Target, the DUF2188 domain-containing protein from Novosphingobium lindaniclasticum: MLQSDFHVVRKGLEWAVSLHGVFLAAFETQRAAINRAIDAAHQVGMKGHKATVVLADDHASPRTHWVFGHHPYPPTA

Starting antibody Fv, numbered sequentially along each chain: VH: QVQLVQSGAEVKKPGESLKISCKGSGYNMTLYSLGWVRQKPGKGLEWVGIISAYNGFTRYSPSFQGLVTFSADKSSSTAYLQWSSLQASDTAIYYCARLQLGLVGFVLDVWGQGTTVTVSS VL: QSVLTQPPSASGTPGQRVTISCSGGSSNFGHLGINWYQQLPATAPKLLIYNDNERPSGVSDRFSGSKSGTSASLAISGLQSVDEADYFCAADGLGIIDILFGGGTKLTVL

In silico complex, binder last:
Amino acid sequence: MLQSDFHVVRKGLEWAVSLHGVFLAAFETQRAAINRAIDAAHQVGMKGHKATVVLADDHASPRTHWVFGHHPYPPTA
Amino acid sequence: QVQLVQSGAEVKKPGESLKISCKGSGYNMTLYSLGWVRQKPGKGLEWVGIISAYNGFTRYSPSFQGLVTFSADKSSSTAYLQWSSLQASDTAIYYCARLQLGLVGFVLDVWGQGTTVTVSS
Amino acid sequence: QSVLTQPPSASGTPGQRVTISCSGGSSNFGHLGINWYQQLPATAPKLLIYNDNERPSGVSDRFSGSKSGTSASLAISGLQSVDEADYFCAADGLGIIDILFGGGTKLTVL
């Protein structure tokens, strides 16, 4: 069973989704990036694999925001 | 319209260096990663590796580690694939392709036209 | 290490349905989705199917994909001579940012 940890990170005035250091998409807001990352993590989880979304704000430690199987989907507003 | 346009065909001798280019247009190259794929004559597709132009992150397939170098120039929206010493076995078509997160997983959604590299004595 | 296995060739006549298989040999096969690429003669590959069974805009609904366990399949219905091409499946490399390609299947339309 594999695990995918999608990171939402700030890049200038935009927010990027990355997986294992590879940047995959960018968004104008953190919420848009989070929602896209949760969608991806949810689909990985629905295929039977572990998946999370991790937030990495500037100057802050990364923290787990959403975990497949433990947090609701779709996410609450 | 997203496009990747690659540099022209190259004919080289073993031991020579080479740098080929892939220019992106119609999108912000710094917000996506770019993959390189090799196809030897009559063979299938082989993953070479990936570069993220924003931060210079690179990851090479184990078969290519130490054999090629990726680079990118953000100001010209151009990525490069480079050899310091070509071998006859490097004869192939080299594609660049944009890596995007589809709904799930990694897709190569836009491909360059390919650069044919011929290495012969 | 995992290898994606495809038959080296397939064939059919116009109007038939043909399938092309892709197997990865483990339960972690394609956890980020299986993609299919079509390569017409002397051209670059193009994305045909992603996320096991999704079609990008502009791809005919004659193409469909499926995945079950350690195997995936591309189906082409209403086969046409323009479908003659090489078809490659692809998957992520066990959660690392690598792409594994199948060996490719050469489809001949008789």

All structures and binding changes here were predicted by computer rather than measured.

## Mutant 1: heavy F57W, light G95I

Upon heavy F57W and light G95I, the complex was predicted to form about as readily. In CDR-H2, tryptophan kept phenylalanine's contact with target V22 but lost G21. In CDR-L3, isoleucine traded glycine's backbone hydrogen bond with target H20 for packing against V44, K47 and H49. Gains and losses may have cancelled, and the starting design remained the running best.

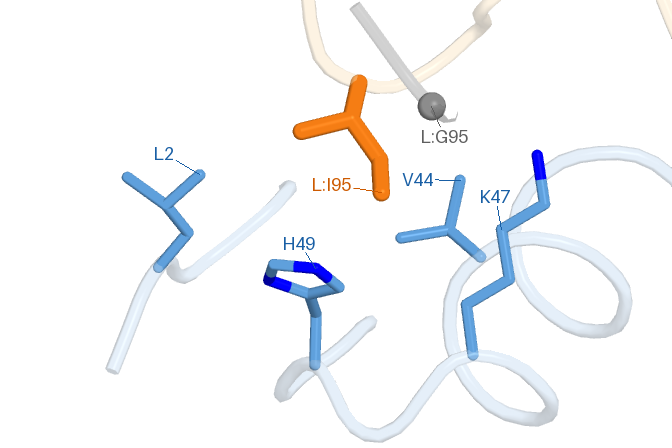
Light G95I with target V44, K47 and H49, the old binder overlaid on the new pose (old side chain gray, new orange, target blue). These views use one predicted model apiece and draw its polar contacts as dashes; the text follows the consensus of the predictions, so the two can differ.

## Mutant 2: light L94Q

With light L94Q, the modelled binder held the target about as firmly. The CDR-L3 leucine had rested against target L2. Glutamine is more polar, but it could not be placed reliably, so its contacts offered no explanation. It was not retained.

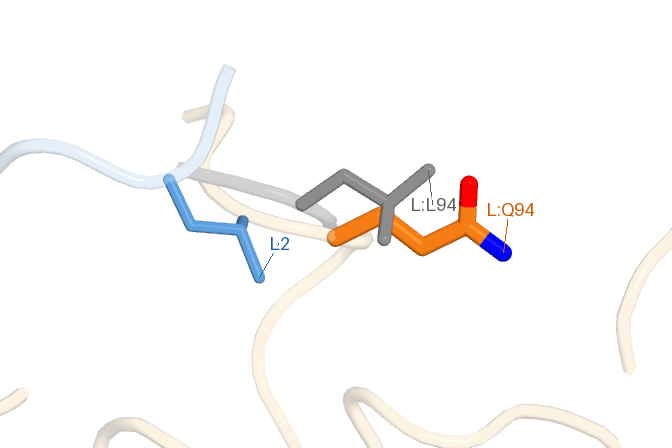
Light L94Q with target L2.

## Mutant 3: heavy Y54K, heavy F106L

The predicted verdict on heavy Y54K and F106L was essentially unchanged binding. The CDR-H2 tyrosine had lain against target K11 and F23, and the CDR-H3 phenylalanine against target L19 and L24. Both aromatic rings were removed, but the modelled pose was too uncertain to show what took their place. The running best stood.

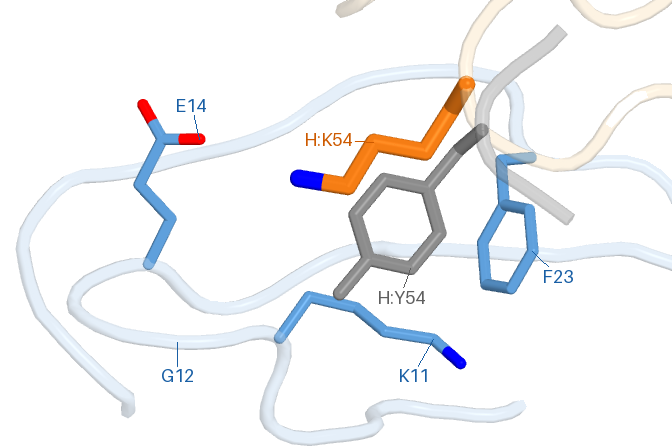
Heavy Y54K with target K11, E14 and F23.

## Mutant 4: heavy Y54E, light H31K

With heavy Y54E and light H31K introduced, the predicted affinity rose. Glutamate preserved the packing on target F23 and formed a salt bridge with K11, which tyrosine had merely leaned on. In CDR-L1, histidine had touched target L2 and hydrogen-bonded to S4, whereas lysine made a backbone hydrogen bond with H49. Heavy Y32 also gained contact with target A26. Charge pairing was a plausible contributor, though neither substitution was isolated here. This became the running best.

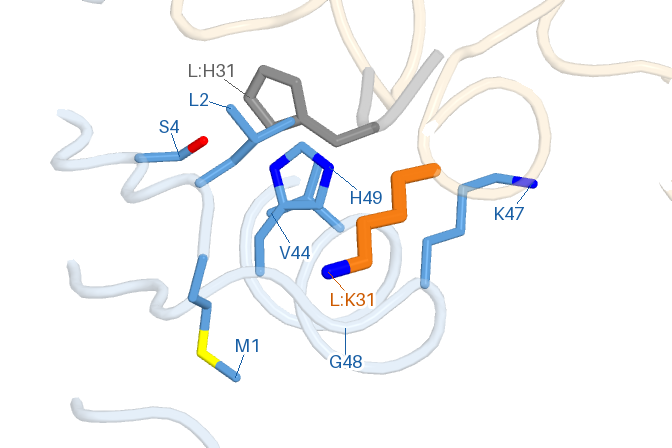
Light H31K with target L2, S4 and H49.

## Mutant 5: heavy Q100R, light I97Y

What heavy Q100R and light I97Y produced was weaker predicted binding. The CDR-H3 glutamine had only grazed target L24 and A25, while the CDR-L3 isoleucine had sat against target V22. Either larger replacement might have crowded this hydrophobic stretch, but no dependable pose emerged to show it. Both were discarded.

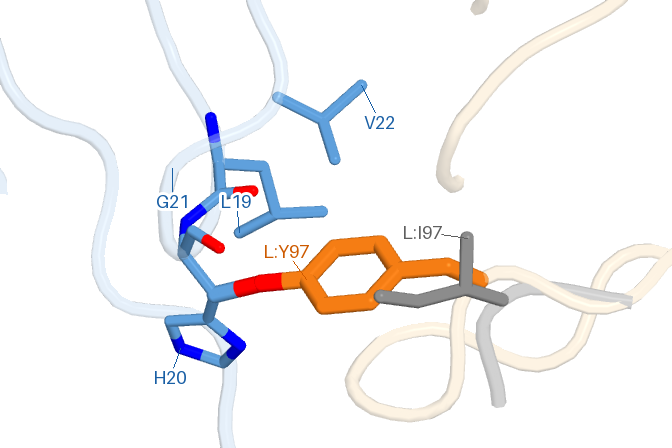
Light I97Y with target L19, H20, G21 and V22.

## Mutant 6: heavy S33T, light K31Y

Upon heavy S33T and light K31Y, the complex was predicted to form less readily. The CDR-H1 serine had hydrogen-bonded to the backbone of target F23 through both its main chain and its hydroxyl, and the lysine had made the backbone bond with target H49. Threonine's branch may have fitted poorly so near a strand, but the pose was uncertain and tyrosine could equally have been responsible. Neither was kept.

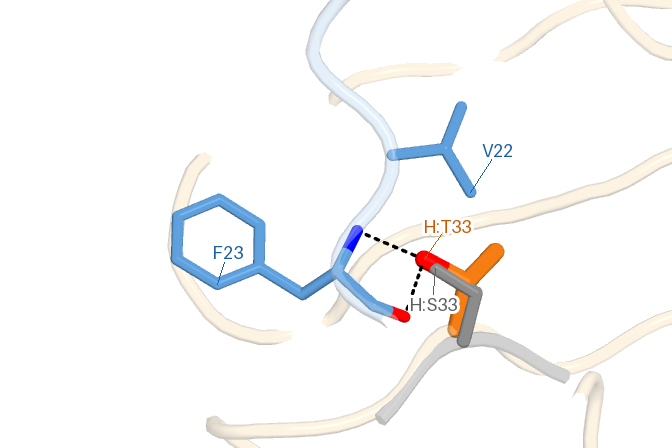
Heavy S33T with target V22 and F23.

## Mutant 7: light L32I, light G95P

With light L32I and G95P, the modelled binder held the target more firmly. Position 32 in CDR-L1 only brushed target K47 before and after. Glycine 95 by then had no consistent partner, whereas proline settled against target V44 and H49. Heavy L101 gained target V17, while heavy L103 and V104 lost packing along the target helix.

Proline may have stiffened CDR-L3, since isoleucine had reached similar partners in mutant 1 without a net gain, but both came with a second substitution. This pair joined the running best.

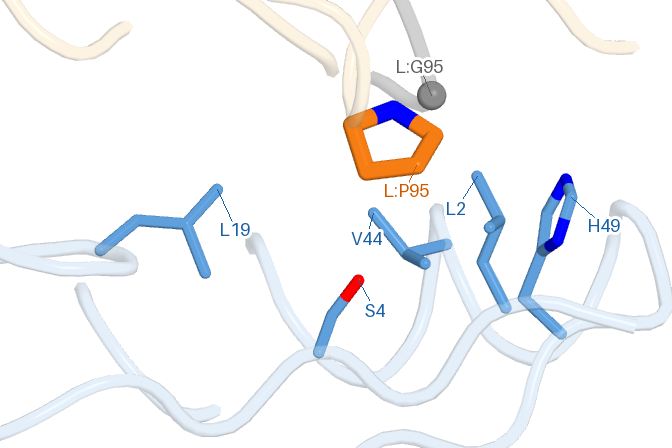
Light G95P with target V44 and H49, the old binder overlaid on the new pose.

## Mutant 8: heavy Y32M

The predicted verdict on heavy Y32M was reduced binding. This CDR-H1 tyrosine had covered target A25 and A26 and hydrogen-bonded to the A26 backbone. Methionine touched target L24 and A25 but lost A26 altogether. A flat ring with a hydroxyl probably suited these small strand residues better than a flexible, nonpolar chain. Tyrosine stayed.

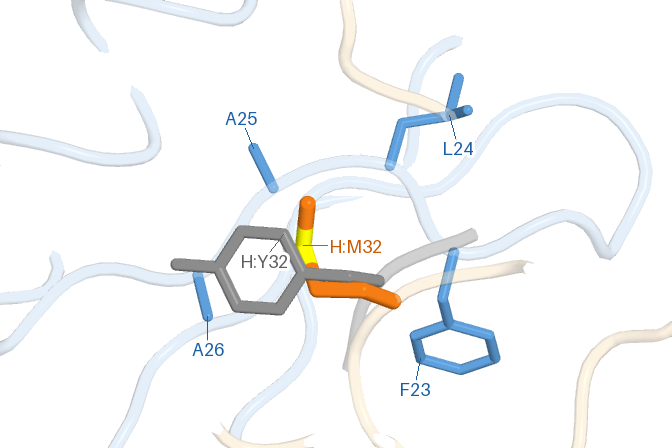
Heavy Y32M with target L24, A25 and A26.

## Mutant 9: heavy Y32G, heavy L101I

With heavy Y32G and L101I introduced, the predicted affinity fell. Glycine gave up the tyrosine's hold on target A25 and A26 and scarcely reached F23 and L24. In CDR-H3, isoleucine kept target L24 and the backbone hydrogen bond with R36, and gained F6, but lost leucine's packing on V17, A25, R36 and A40. Either loss could have mattered, and new contacts elsewhere evidently did not compensate. Both substitutions were dropped.

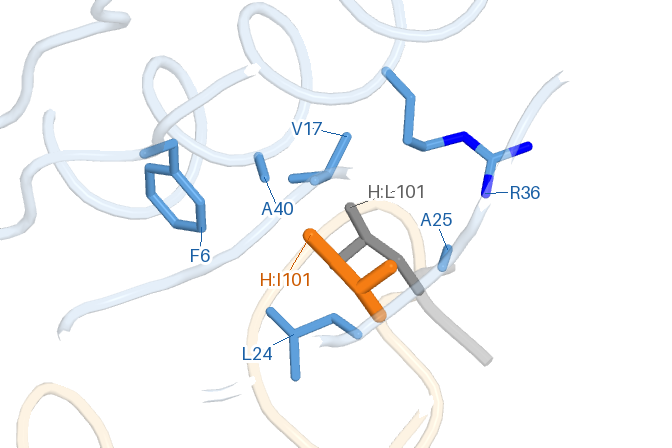
Heavy L101I with target F6, V17, L24 and R36.

## Mutant 10: heavy S33A

What heavy S33A produced was tighter predicted binding. Alanine kept the main-chain pairing with target F23 but lost the hydroxyl's hydrogen bond, and heavy L101 lost target V17, so the contacts alone did not explain the gain. Burying a hydroxyl costs it its bonds to water, and a small nonpolar group may simply have fitted better, which would also agree with the threonine result. Alanine entered the running best.

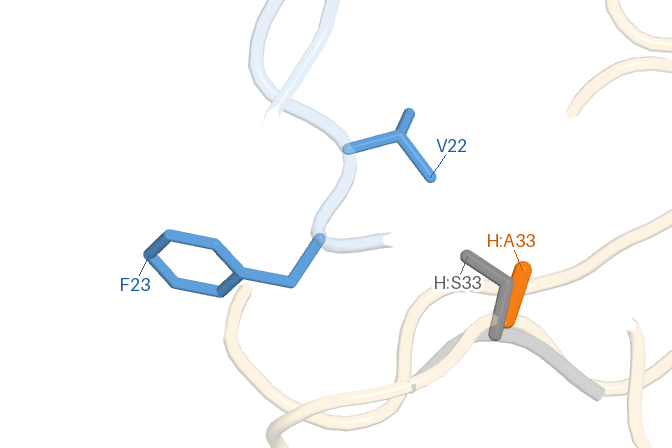
Heavy S33A with target V22 and F23.

## Mutant 11: heavy E54K

Upon heavy E54K, the complex was predicted to form less readily. Packing on target F23 survived, but the salt bridge with target K11 gave way to two neighbouring positive charges. Heavy L101 also lost its backbone bonds with target L24 and R36. Since lysine had been tolerated in place of tyrosine in mutant 3, losing the attraction may have mattered more than adding repulsion. Glutamate was kept.

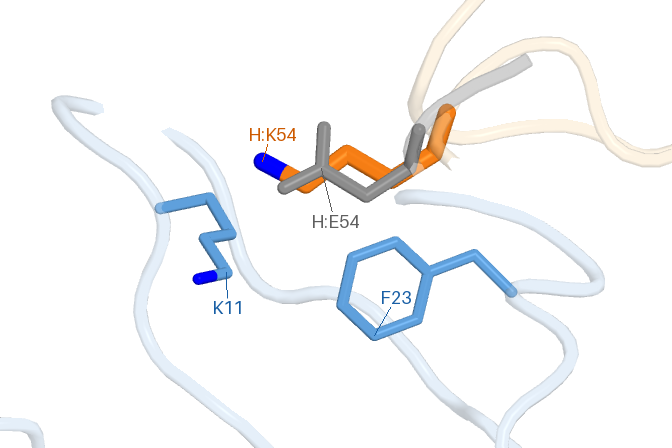
Heavy E54K with target K11 and F23.

## Mutant 12: heavy V104S, light I96R

With heavy V104S and light I96R, the modelled binder held the target more firmly. In CDR-H3, serine lay against target Q43 as valine had, perhaps a better match for that polar neighbour. Light position 96 in CDR-L3 had no lasting contact with either side chain.

Elsewhere, heavy Y32 regained its hydrogen bond to target A26, heavy A33 took over from L101 in pairing with the target L24 backbone, and heavy I50 replaced F57 against target V22. The gain may have been indirect and could not be assigned to either substitution. Both joined the running best.

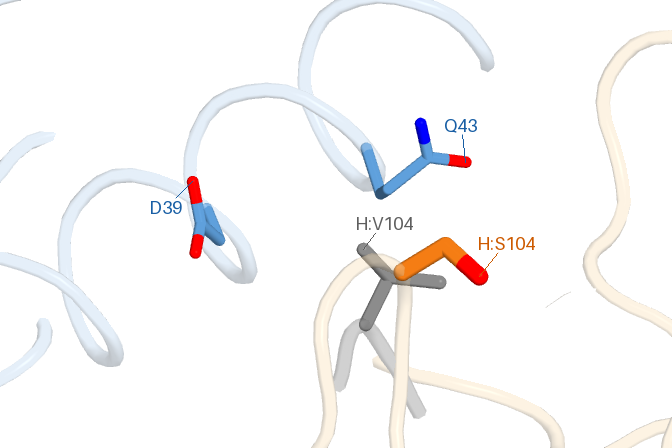
Heavy V104S with target D39 and Q43.

## Mutant 13: heavy F57V

The predicted verdict on heavy F57V was little change in binding. Valine touched target G21 just as phenylalanine had. Together with the tryptophan in mutant 1, this suggested that size mattered little beside this target loop. The running best kept phenylalanine.

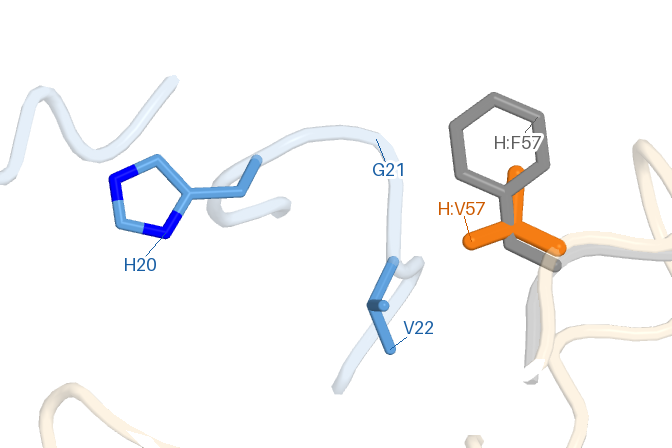
Heavy F57V with target H20, G21 and V22.

## Mutant 14: heavy Q100N, light G33S

With heavy Q100N and light G33S introduced, the predicted affinity held roughly steady. The shorter amide skimmed target L24 and A25 instead of A25 and F27. In CDR-L1, serine just reached target Q43, where glycine had lacked a regular partner. These contacts were marginal, and nearby gains and losses apparently balanced. Neither substitution was carried forward.

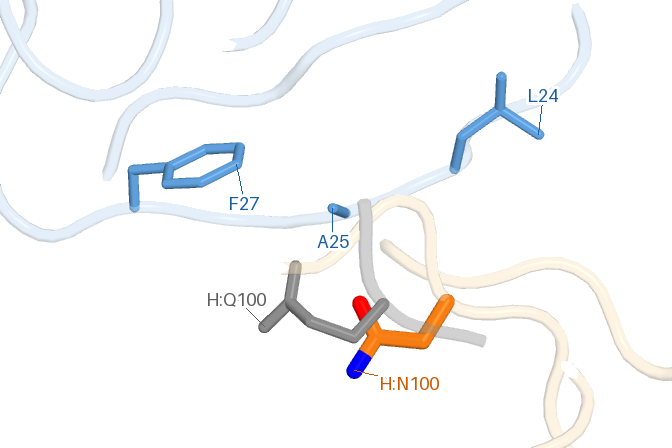
Heavy Q100N with target L24, A25 and F27.

## Mutant 15: heavy N55A, light L94Y

What heavy N55A and light L94Y produced was much weaker predicted binding. In CDR-H2, alanine touched target F23 but could not replace asparagine's hydrogen bond to the G21 backbone. Light L94 had by then been packing on target F6 and making a backbone hydrogen bond with K47. Tyrosine kept F6 and added L19 and V44, but lost that bond. Heavy A33 also lost its pairing with target L24.

The added packing seemingly could not repay the lost hydrogen bonds, although the two substitutions were not separated. Both were rejected.

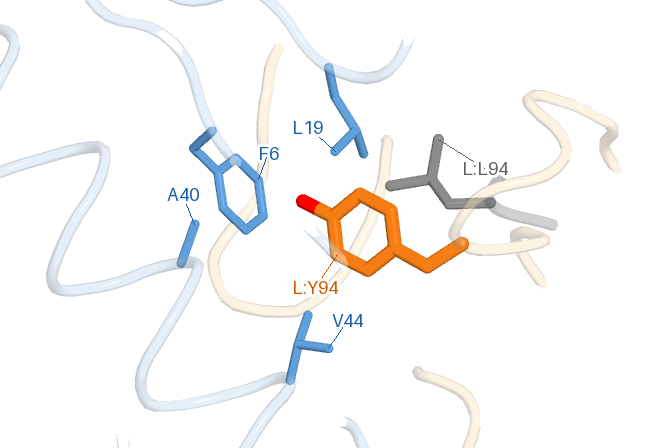
Light L94Y with target F6, L19 and V44, the old binder overlaid on the new pose.

## Mutant 16: heavy L101N

Upon heavy L101N, the complex was predicted to form far less readily. Leucine had nestled among target V17, L24, F27 and R36, between strands and helix, whereas asparagine retained only L24. Heavy L31 and Y32 also lost hydrogen bonds to the target backbone at A25 and A26. A polar amide was probably a poor occupant of this largely hydrophobic site, and the isoleucine in mutant 9 hinted that shape mattered too. Leucine stayed.

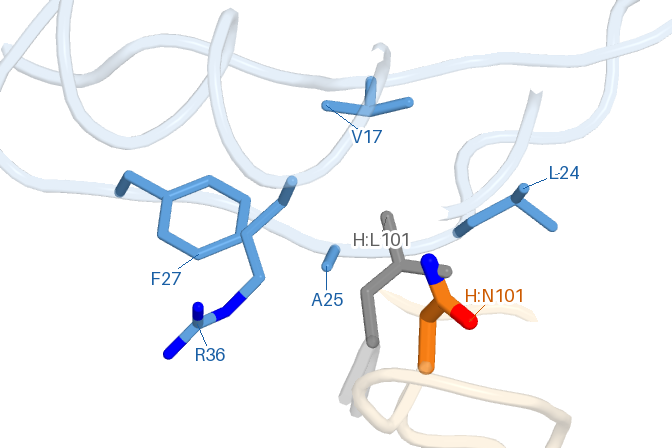
Heavy L101N with target V17, L24, F27 and R36.

## Mutant 17: heavy L99V, heavy L103E

With heavy L99V and L103E, both in CDR-H3, the modelled binder held the target about as firmly. Valine loosened leucine's packing on target L24 to a light touch on L24 and A25. Position 103 had only skirted target R36, D39 and Y73, and glutamate now lay against the like-charged D39. Heavy L101 lost some packing too, so the contacts did not explain the absence of a penalty. The running best was unchanged.

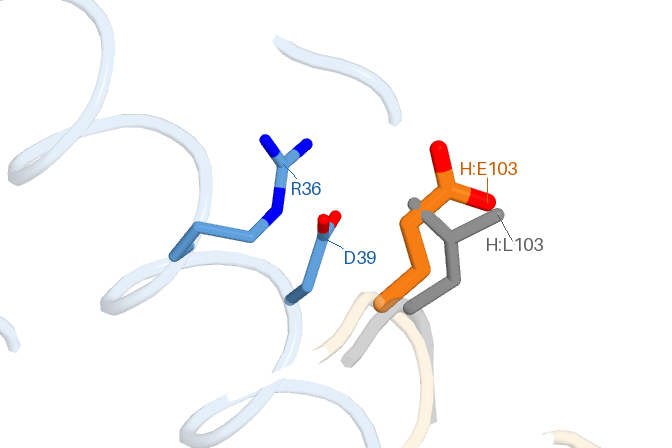
Heavy L103E with target R36 and D39.

## Mutant 18: light D92Y

The predicted verdict on light D92Y was essentially unchanged binding. The CDR-L3 aspartate had made only glancing contact with target K47, and tyrosine formed a hydrogen bond with target Q43. That bond may have been worth little more than the bonds to water it replaced. The substitution was not adopted.

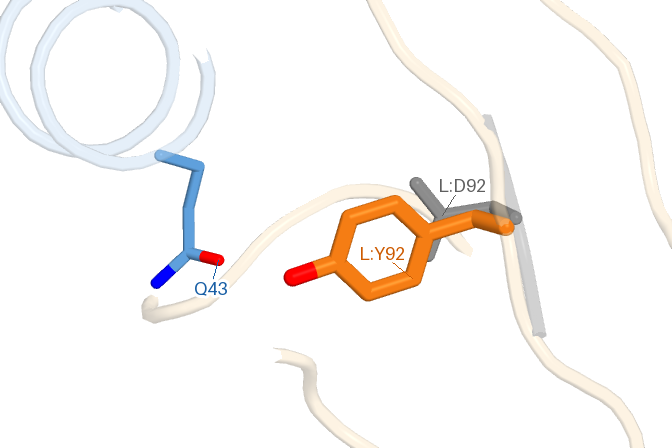
Light D92Y with target Q43.

## The overall best

Mutant 12 was the overall best, carrying heavy S33A, Y54E and V104S and light H31K, L32I, G95P and I96R. It was predicted to bind far better than the starting design, with a confidently modelled interface.

Final sequence: VH: QVQLVQSGAEVKKPGESLKISCKGSGYNMTLYALGWVRQKPGKGLEWVGIISAENGFTRYSPSFQGLVTFSADKSSSTAYLQWSSLQASDTAIYYCARLQLGLSGFVLDVWGQGTTVTVSS VL: QSVLTQPPSASGTPGQRVTISCSGGSSNFGKIGINWYQQLPATAPKLLIYNDNERPSGVSDRFSGSKSGTSASLAISGLQSVDEADYFCAADGLPRIDILFGGGTKLTVL

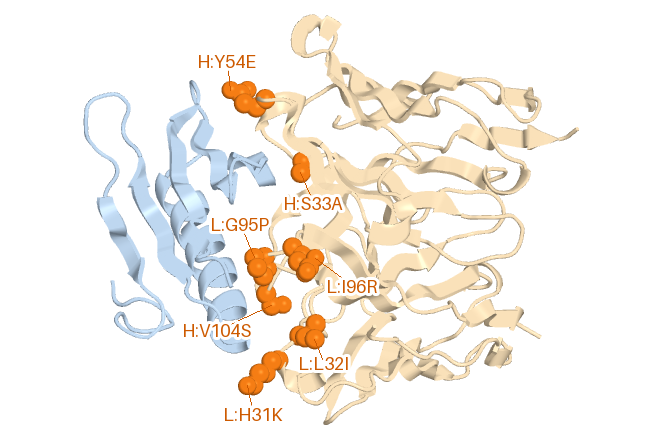
The final complex, with the target pale blue, the binder pale orange and side chains differing from the start as orange spheres.

## What the target wanted

The predictions favored a heavy chain laid along target G21 to F27. Heavy L31 and A33 paired with that backbone, while heavy Y32, S52 and N55 added hydrogen bonds to it. The clearest preferences, each supported by a single substitution, were all in the heavy chain: leucine at 101 among target V17, L24, F27 and R36, tyrosine at 32 over target A25 and A26, alanine at 33 beside target F23, and glutamate at 54 opposite target K11.

The light chain contributed hydrophobic packing, with L94 on target F6, P95 on target V44, and I97 on target V22 and L24. Evidence for these side chains was less direct, as it was for the polar heavy S104 beside target Q43. Heavy 57 accepted hydrophobic residues of different sizes, and changes at heavy 99 and 103 and light 33 and 92 made little difference.

The predictions argued against a polar residue at heavy 101, removing the ring at heavy 32, and exchanging the acid at heavy 54 for a base. More tentatively, they disfavored branching at heavy 33, added bulk at heavy 100 or light 31, 94 and 97, and giving up hydrogen bonds to the target backbone for extra packing.